# Fitting a minibinder around a methionine in an Htaa domain

A methionine on a surface loop, two places along from a phenylalanine, marks this site on an Htaa domain-containing protein from Micrococcales.

Target sequence: MSGVSPASLDWGIKRTFIEYVSGLDDGEITAAEPATVCGLGRFSFPAQPGSQLDPKTGFGVLKFSGTAHARGHFGMMSVTITDPWIEIGLDGAALTIPDPDRDPASGKRIALATLTLETEDGSNIWVDIASTLAVEAIGVFNRQYESGSAMDPVTVVYAQR

Starting minibinder, 63 residues: GINYSRLIKVLEKRNPRVKAVAKIRRKTKSKKLRRAINKEFVQLAQFMGIPIEDFLGGDDDDQ

This is the structural model for those sequences.
């Protein structure tokens, strides 16, 4: 992270799910600012201030903002992903979101996905980070997938100053 | 036909959002809307791997 900062988190969420919703008569795949979406649901969540990783441990938080939304079947399928963060600590890396069952002002977050963050020559590999659905997030996907189900890989794009 | 009352009960156990749509189905006087909602329940069940064949026959609901 020396001299550069994150610019965005790019994520397709789960390709098979997004493709299914996109094929529904009432399917909607949208993003709310500052997030954007292109193609078949490839989302980009811009970085927000306050991201910091400890240079000695690599632990910390990368913060991103915006909302991805996928809806179908009269709202019986409804997935909302808001302000995803990557939290890295002793127990590994996770993609987190505000707890949808609590007041946003509470600051409570749940793990959305477990990330397998790899390194090369002591540096994190930020492209195509493998992700799996976290147990806390089964309800976010309307209990349609089990914990440990593969999600789309996550990419953190870094910007030069 | 499909026993929608039984199908909806199974769907509600797995997807809490089904309850609100089932309420709309019970209250609507529009046959067109009821049939559209029925189609959505069938499609959701198929996506979830619930065999529709288990719900054929028996006493039918209102459409």
């Amino acid at each position: 992270m020396s001299g550069v900062s994150p610019a965005s988190l790019d994520w397709g969420i789960k390709r098979t799910f997004i493709e299914y919703v996109s094929g529904l008569d009432d399917g909607e795949i949208t993003a709310a600012e500052p997030a954007t979406v292109c193609g078949l649901g490839r989302f980009s969540f811009p970085a927000q201030p306050g991201s910091q990783l400890d240079p000695k441990t690599g632990f910390g938080v990368l913060k991103f903002s915006g909302t991805a939304h996928a809806r179908g079947h009269f709202g019986m399928m409804s997935v909302t992903i808001t302000d995803p963060w990557i939290e890295i600590g002793l127990d590994g890396a996770a993609l987190t979101i505000p707890d949808p069952d609590r007041d946003p002002a509470s600051g409570k977050r749940i793990a959305l996905a477990t990330l397998t963050l790899e390194t090369e020559d002591g540096s994190n590999i930020w492209v195509d980070i493998a992700s799996t659905l976290a147990v806390e997030a089964i309800g976010v996907f309307n209990r349609q997938y089990e914990s440990g189900s593969a999600m789309d890989p996550v990419t953190v794009v870094y910007a030069q100053r | 036909g499909i026993n929608y009352s039984r199908l909806i009960k199974v769907l509600e156990k797995r997807n809490p959002r089904v309850k609100a749509v089932a309420k709309i189905r019970r209250k609507t006087k529009s046959k067109k809307l009821r049939r559209a909602i029925n189609k959505e329940f069938v499609q959701l069940a198929q996506f979830m791997g619930i065999p529709i064949e288990d719900f054929l026959g028996g006493d039918d609901d209102d459409q």

All structures and binding effects here are predictions from assessing computer-built interfaces, and none is measured.

The binder's helices 2 and 3 lie against the target's H73, F74, M76 and M77. Each step makes a pair of swaps in the best design so far, called the parent.

## The helices over the methionine loop

What do R17V and V21Y do to the starting design? They are expected to reduce affinity sharply. In the parent, helix 2 rests R17 on target M76 and S78, and V21 on target F74 and M76. The variant has no reliable pose, so the cause is unclear.

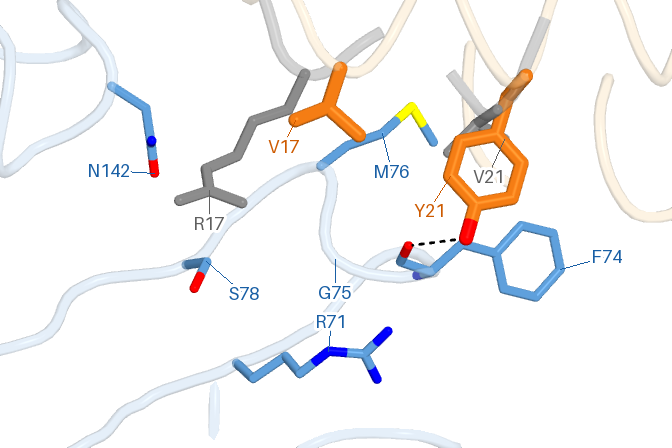
V21Y and R17V near target F74, M76 and S78, with old side chains gray, new ones orange and target residues blue. The close-ups each come from a single predicted structure, whose polar contacts are dashed; the discussion ignores those that don't recur across predictions.

How do Q43L and L44K fare in helix 3? The pair is computed to be strongly unfavorable, and cannot be placed with confidence. Both original residues touch target H73, and L44 also meets M76 and M77. A charged lysine plausibly suits those greasy methionines poorly.

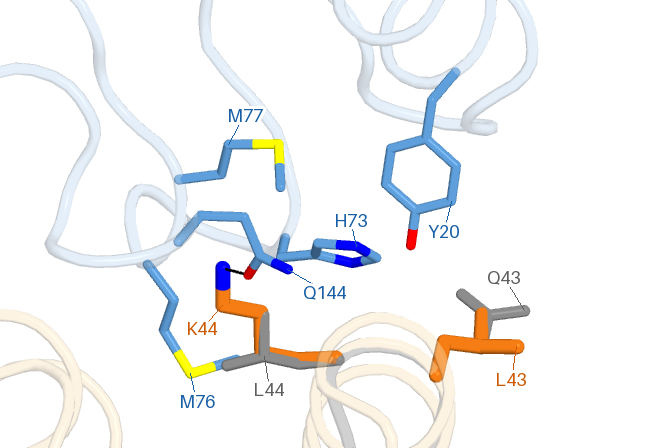
L44K and Q43L beside target H73, M76 and M77.

What about R17F with F41L? The calculation disfavors them. Both new side chains still reach target M76, but binder V21 and L33 lose target F74 while A36 gains it, suggesting a less snug seating.

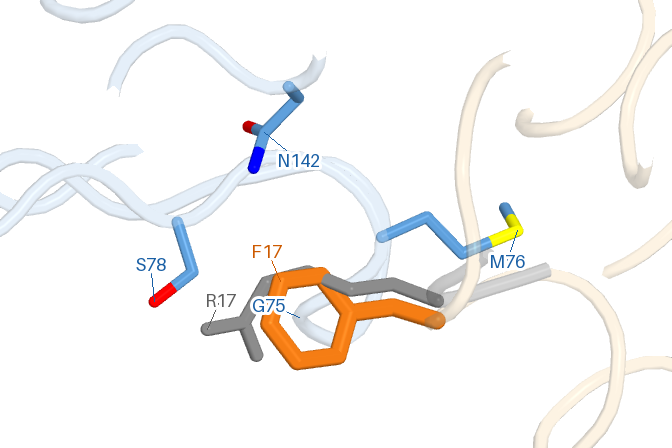
R17F near target M76, S78 and N142.

## The rim and helix 3

What follows from R14T and Q43E? They are expected to enhance affinity, and this design becomes the parent. Helix 1's position 14 still only grazes target N142 and R143, and position 43 stays against target H73. The gains lie elsewhere and may explain the result: binder R17 hydrogen-bonds to target N142, and binder M48 meets target Q144.

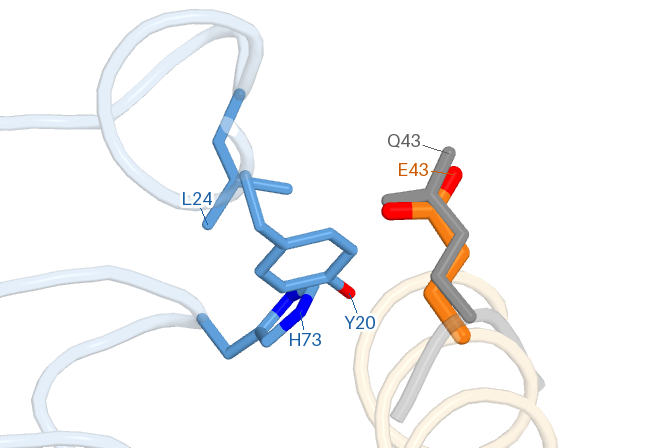
Q43E beside target Y20, L24 and H73.

How does this parent respond to L44M and F47G? They are heavily disfavored by the calculation, leaving no dependable pose. Methionine keeps position 44 hydrophobic, but glycine removes the ring that lies against target Y20, M77 and Q144, probably leaving a gap and loosening the helix.

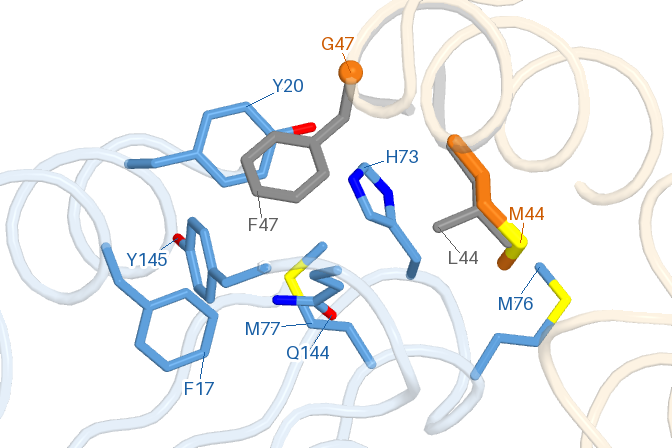
F47G and L44M, overlaid on the parent's pose, near target Y20, M76, M77 and Q144.

And E40L with F47V? A large reduction in affinity is expected, and the binding mode is uncertain. Leucine cannot make E40's side-chain hydrogen bond to target H73, and valine offers far less surface than F47. Either loss could matter.

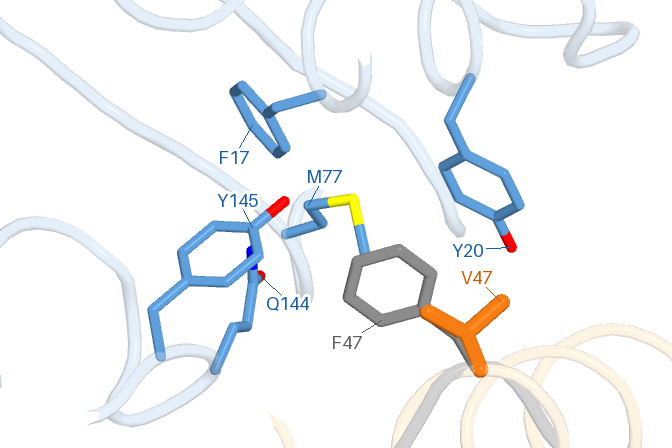
F47V, overlaid on the parent's pose, near target Y20, M77 and Q144.

## Helices 1 and 2 and the phenylalanine flank

What happens with T14W and R17Y? They are computed to be very unfavorable. W14 remains at the fringe, while Y17 keeps target M76 but gives up S78 and the hydrogen bond to N142. Binder M48 also leaves target Q144. A rigid ring may bridge these residues less well than flexible arginine.

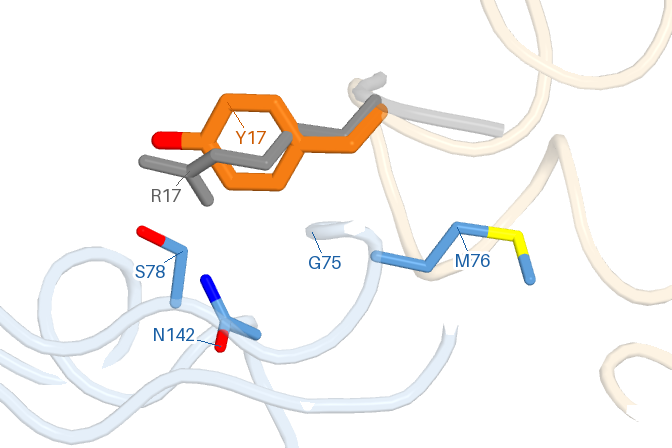
R17Y near target M76, S78 and N142.

Do R6K and I37M make a difference? They are computed to be about neutral, so the parent stays. Neither residue at position 6 makes lasting contact with the target, and methionine covers target F74 as isoleucine does, a like-for-like hydrophobic exchange.

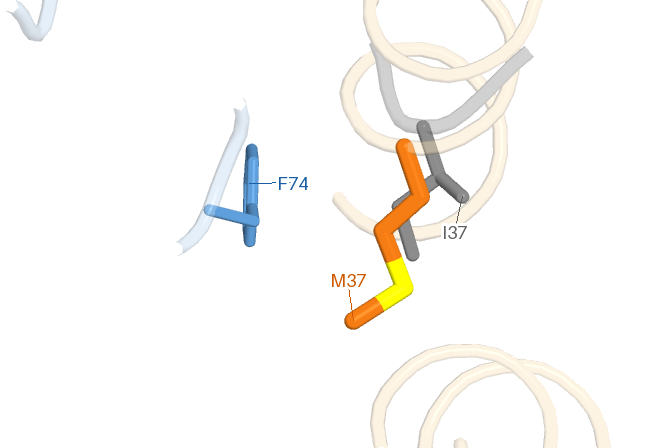
I37M beside target F74.

What of V21W and L33I? Affinity is expected to stay much the same, and neither is kept. W21 retains target F74 and M76 and adds a hydrogen bond to the F74 backbone. However, I33 lets go of F74, and binder R17 leaves target S78, so gains and losses may cancel. Position 21 evidently has room for a large ring.

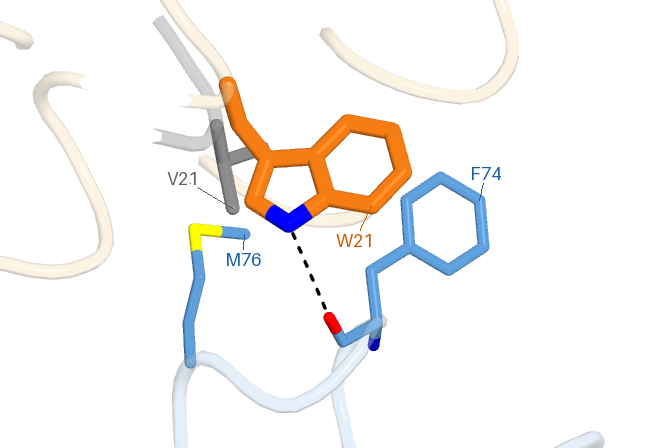
V21W beside target F74 and M76.

How do T14D and N15M turn out? The calculation disfavors the pair. D14 now rests on target R143, but the binder's loop trades N15's hydrogen bond to the target M76 backbone for packing on M77 and N142. Binder F47 gains a backbone hydrogen bond with target Q144, yet binder R17, E43 and M48 lose target N142, H73 and Q144, respectively. The new contacts apparently fail to compensate.

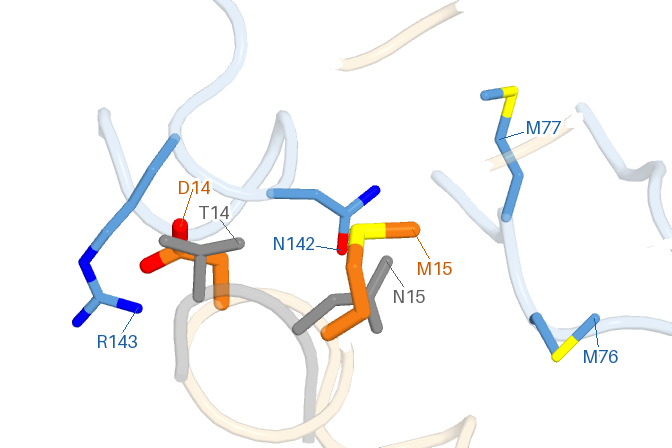
N15M and T14D near target M76, M77, N142 and R143.

## The face of helix 3

What comes of E40P and L44A? They are expected to reduce affinity greatly, and no trustworthy pose emerges. Proline tends to disrupt a helix and cannot supply E40's hydrogen bond to target H73. Alanine probably falls short of target H73 and M76, which L44 reaches.

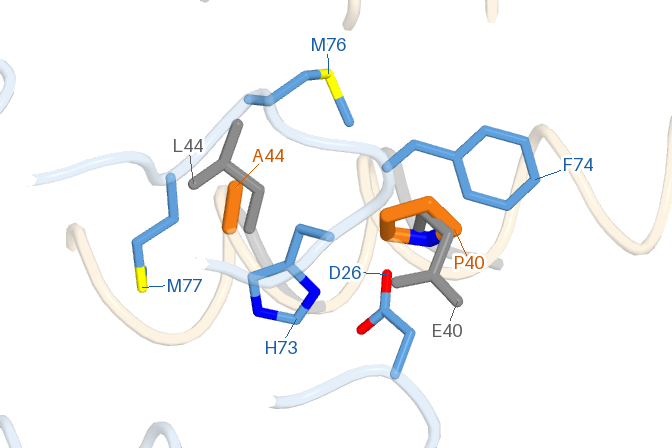
E40P and L44A, overlaid on the parent's pose, near target H73, F74 and M76.

How about T14E and L44H? The calculation strongly disfavors them. E14 stays peripheral and H44 keeps leucine's partners, target H73 and M76, while binder R17 loses its hydrogen bond to target N142. That hardly explains so large a drop, though a polar ring may sit badly against methionine.

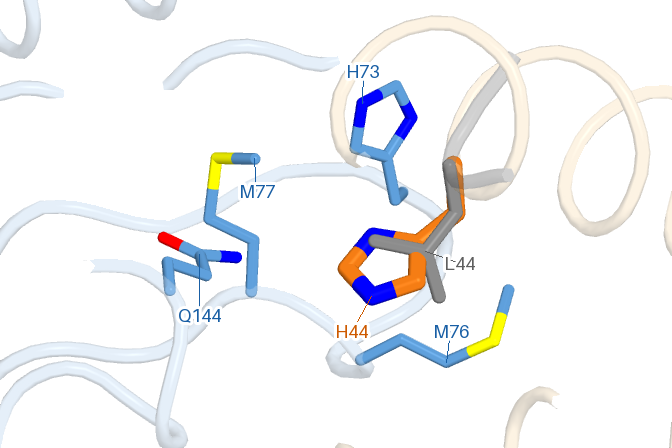
L44H beside target H73, M76 and M77.

What if F41L accompanies F47L? The combination is computed to be highly unfavorable, with no convincing pose. In the parent, F41 covers target M76, and F47 spans target Y20, M77 and Q144. Leucine is hydrophobic too, so ring size and shape may be what is missing.

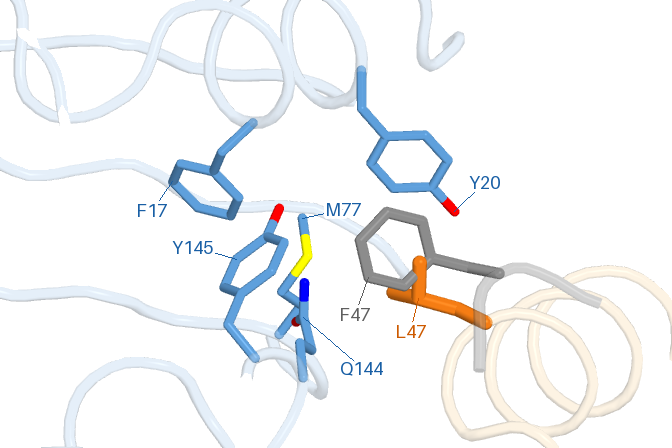
F47L near target Y20, M77 and Q144.

Where do E40R and F47V lead? Affinity is expected to fall steeply, and the pose is again unresolved. Arginine would remove E40's like-charge pairing with target D26, but any benefit is hidden. Both designs containing V47 fare badly, which casts suspicion on it without isolating it.

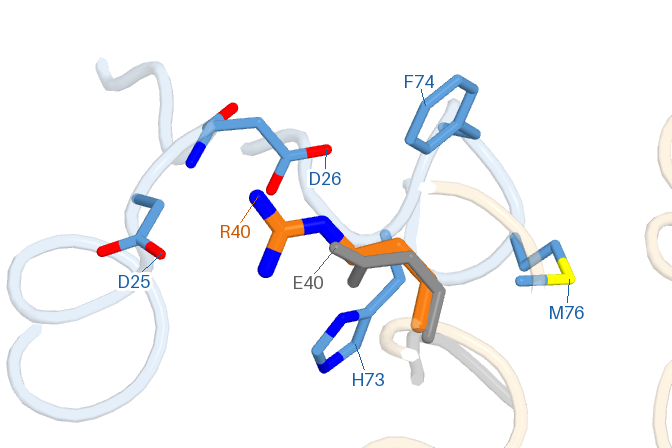
E40R near target D25, D26, H73 and F74.

## The edges of the methionine loop

What do R17K and E40S bring? They are favored by the calculation and carried forward. K17 loses target S78 but keeps M76 and the hydrogen bond to N142. S40 still hydrogen-bonds to target H73 and touches F74, without a negative charge near D26, which may help. Binder A36 gains target F74, L44 trades target H73 for M77, and F47 adds target Y145.

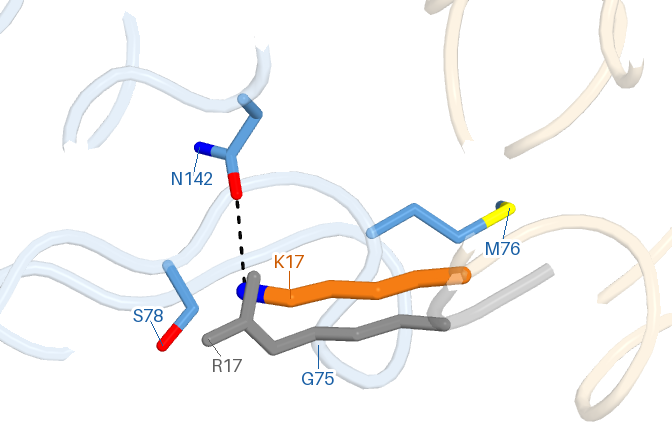
R17K near target M76, S78 and N142.

How do V18M and A36V fare in this parent? They are expected to reduce affinity and are dropped. M18 keeps target M76 and V36 keeps target F74, but binder K17 comes off M76, while L44 regains target H73. The larger side chains may crowd the loop.

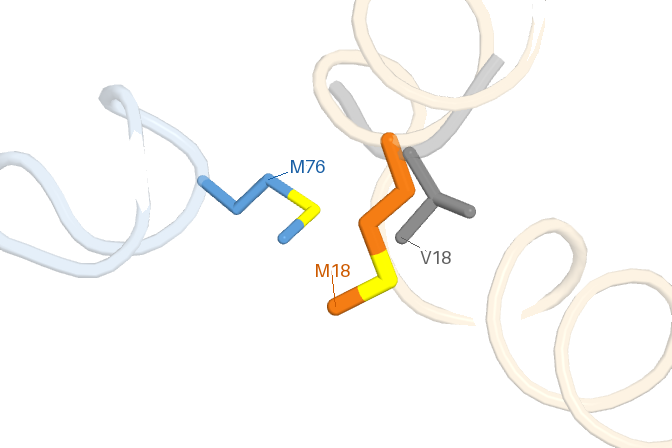
V18M beside target M76.

## What the target wants

The best design carries R14T, R17K, E40S and Q43E. It is computed to be far more favorable than the start, with a confidently modelled interface.

Final sequence: GINYSRLIKVLEKTNPKVKAVAKIRRKTKSKKLRRAINKSFVELAQFMGIPIEDFLGGDDDDQ

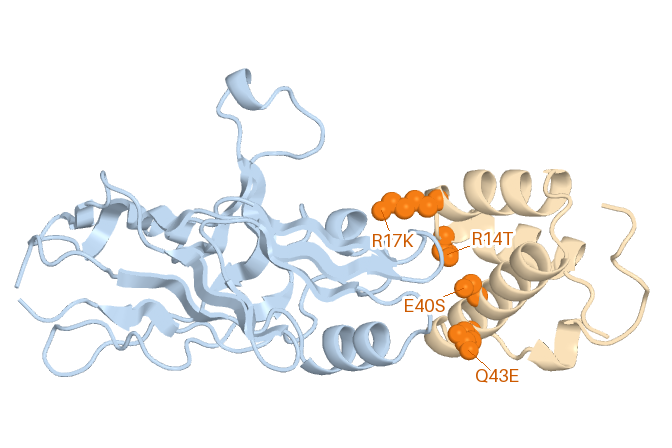
The final complex, with the target pale blue, the binder pale orange and side chains that differ from the start as orange spheres.

Because swaps come in pairs, individual preferences are inferences. The predictions favor hydrophobic cover for target F74 and M76 from binder V18, V21, L33, A36, I37 and F41. Positions 21 and 37 tolerate other hydrophobic shapes. L44 against target M76 and M77, and F47 against target Y20, M77, Q144 and Y145, appear most demanding: every design replacing either is strongly disfavored.

Around this core, the predictions favor hydrogen bonding: binder N15 to the target M76 backbone, a flexible lysine or arginine at 17 to target N142, and a small, uncharged serine at 40 to target H73. The best design also keeps binder K39's salt bridge with target D25, has E43 against target H73, and holds a small threonine at 14.

The calculations argue against rings at 17, polar or short residues at 44, smaller side chains at 41 and 47, proline within helix 3, and enlarging 18 and 36 together.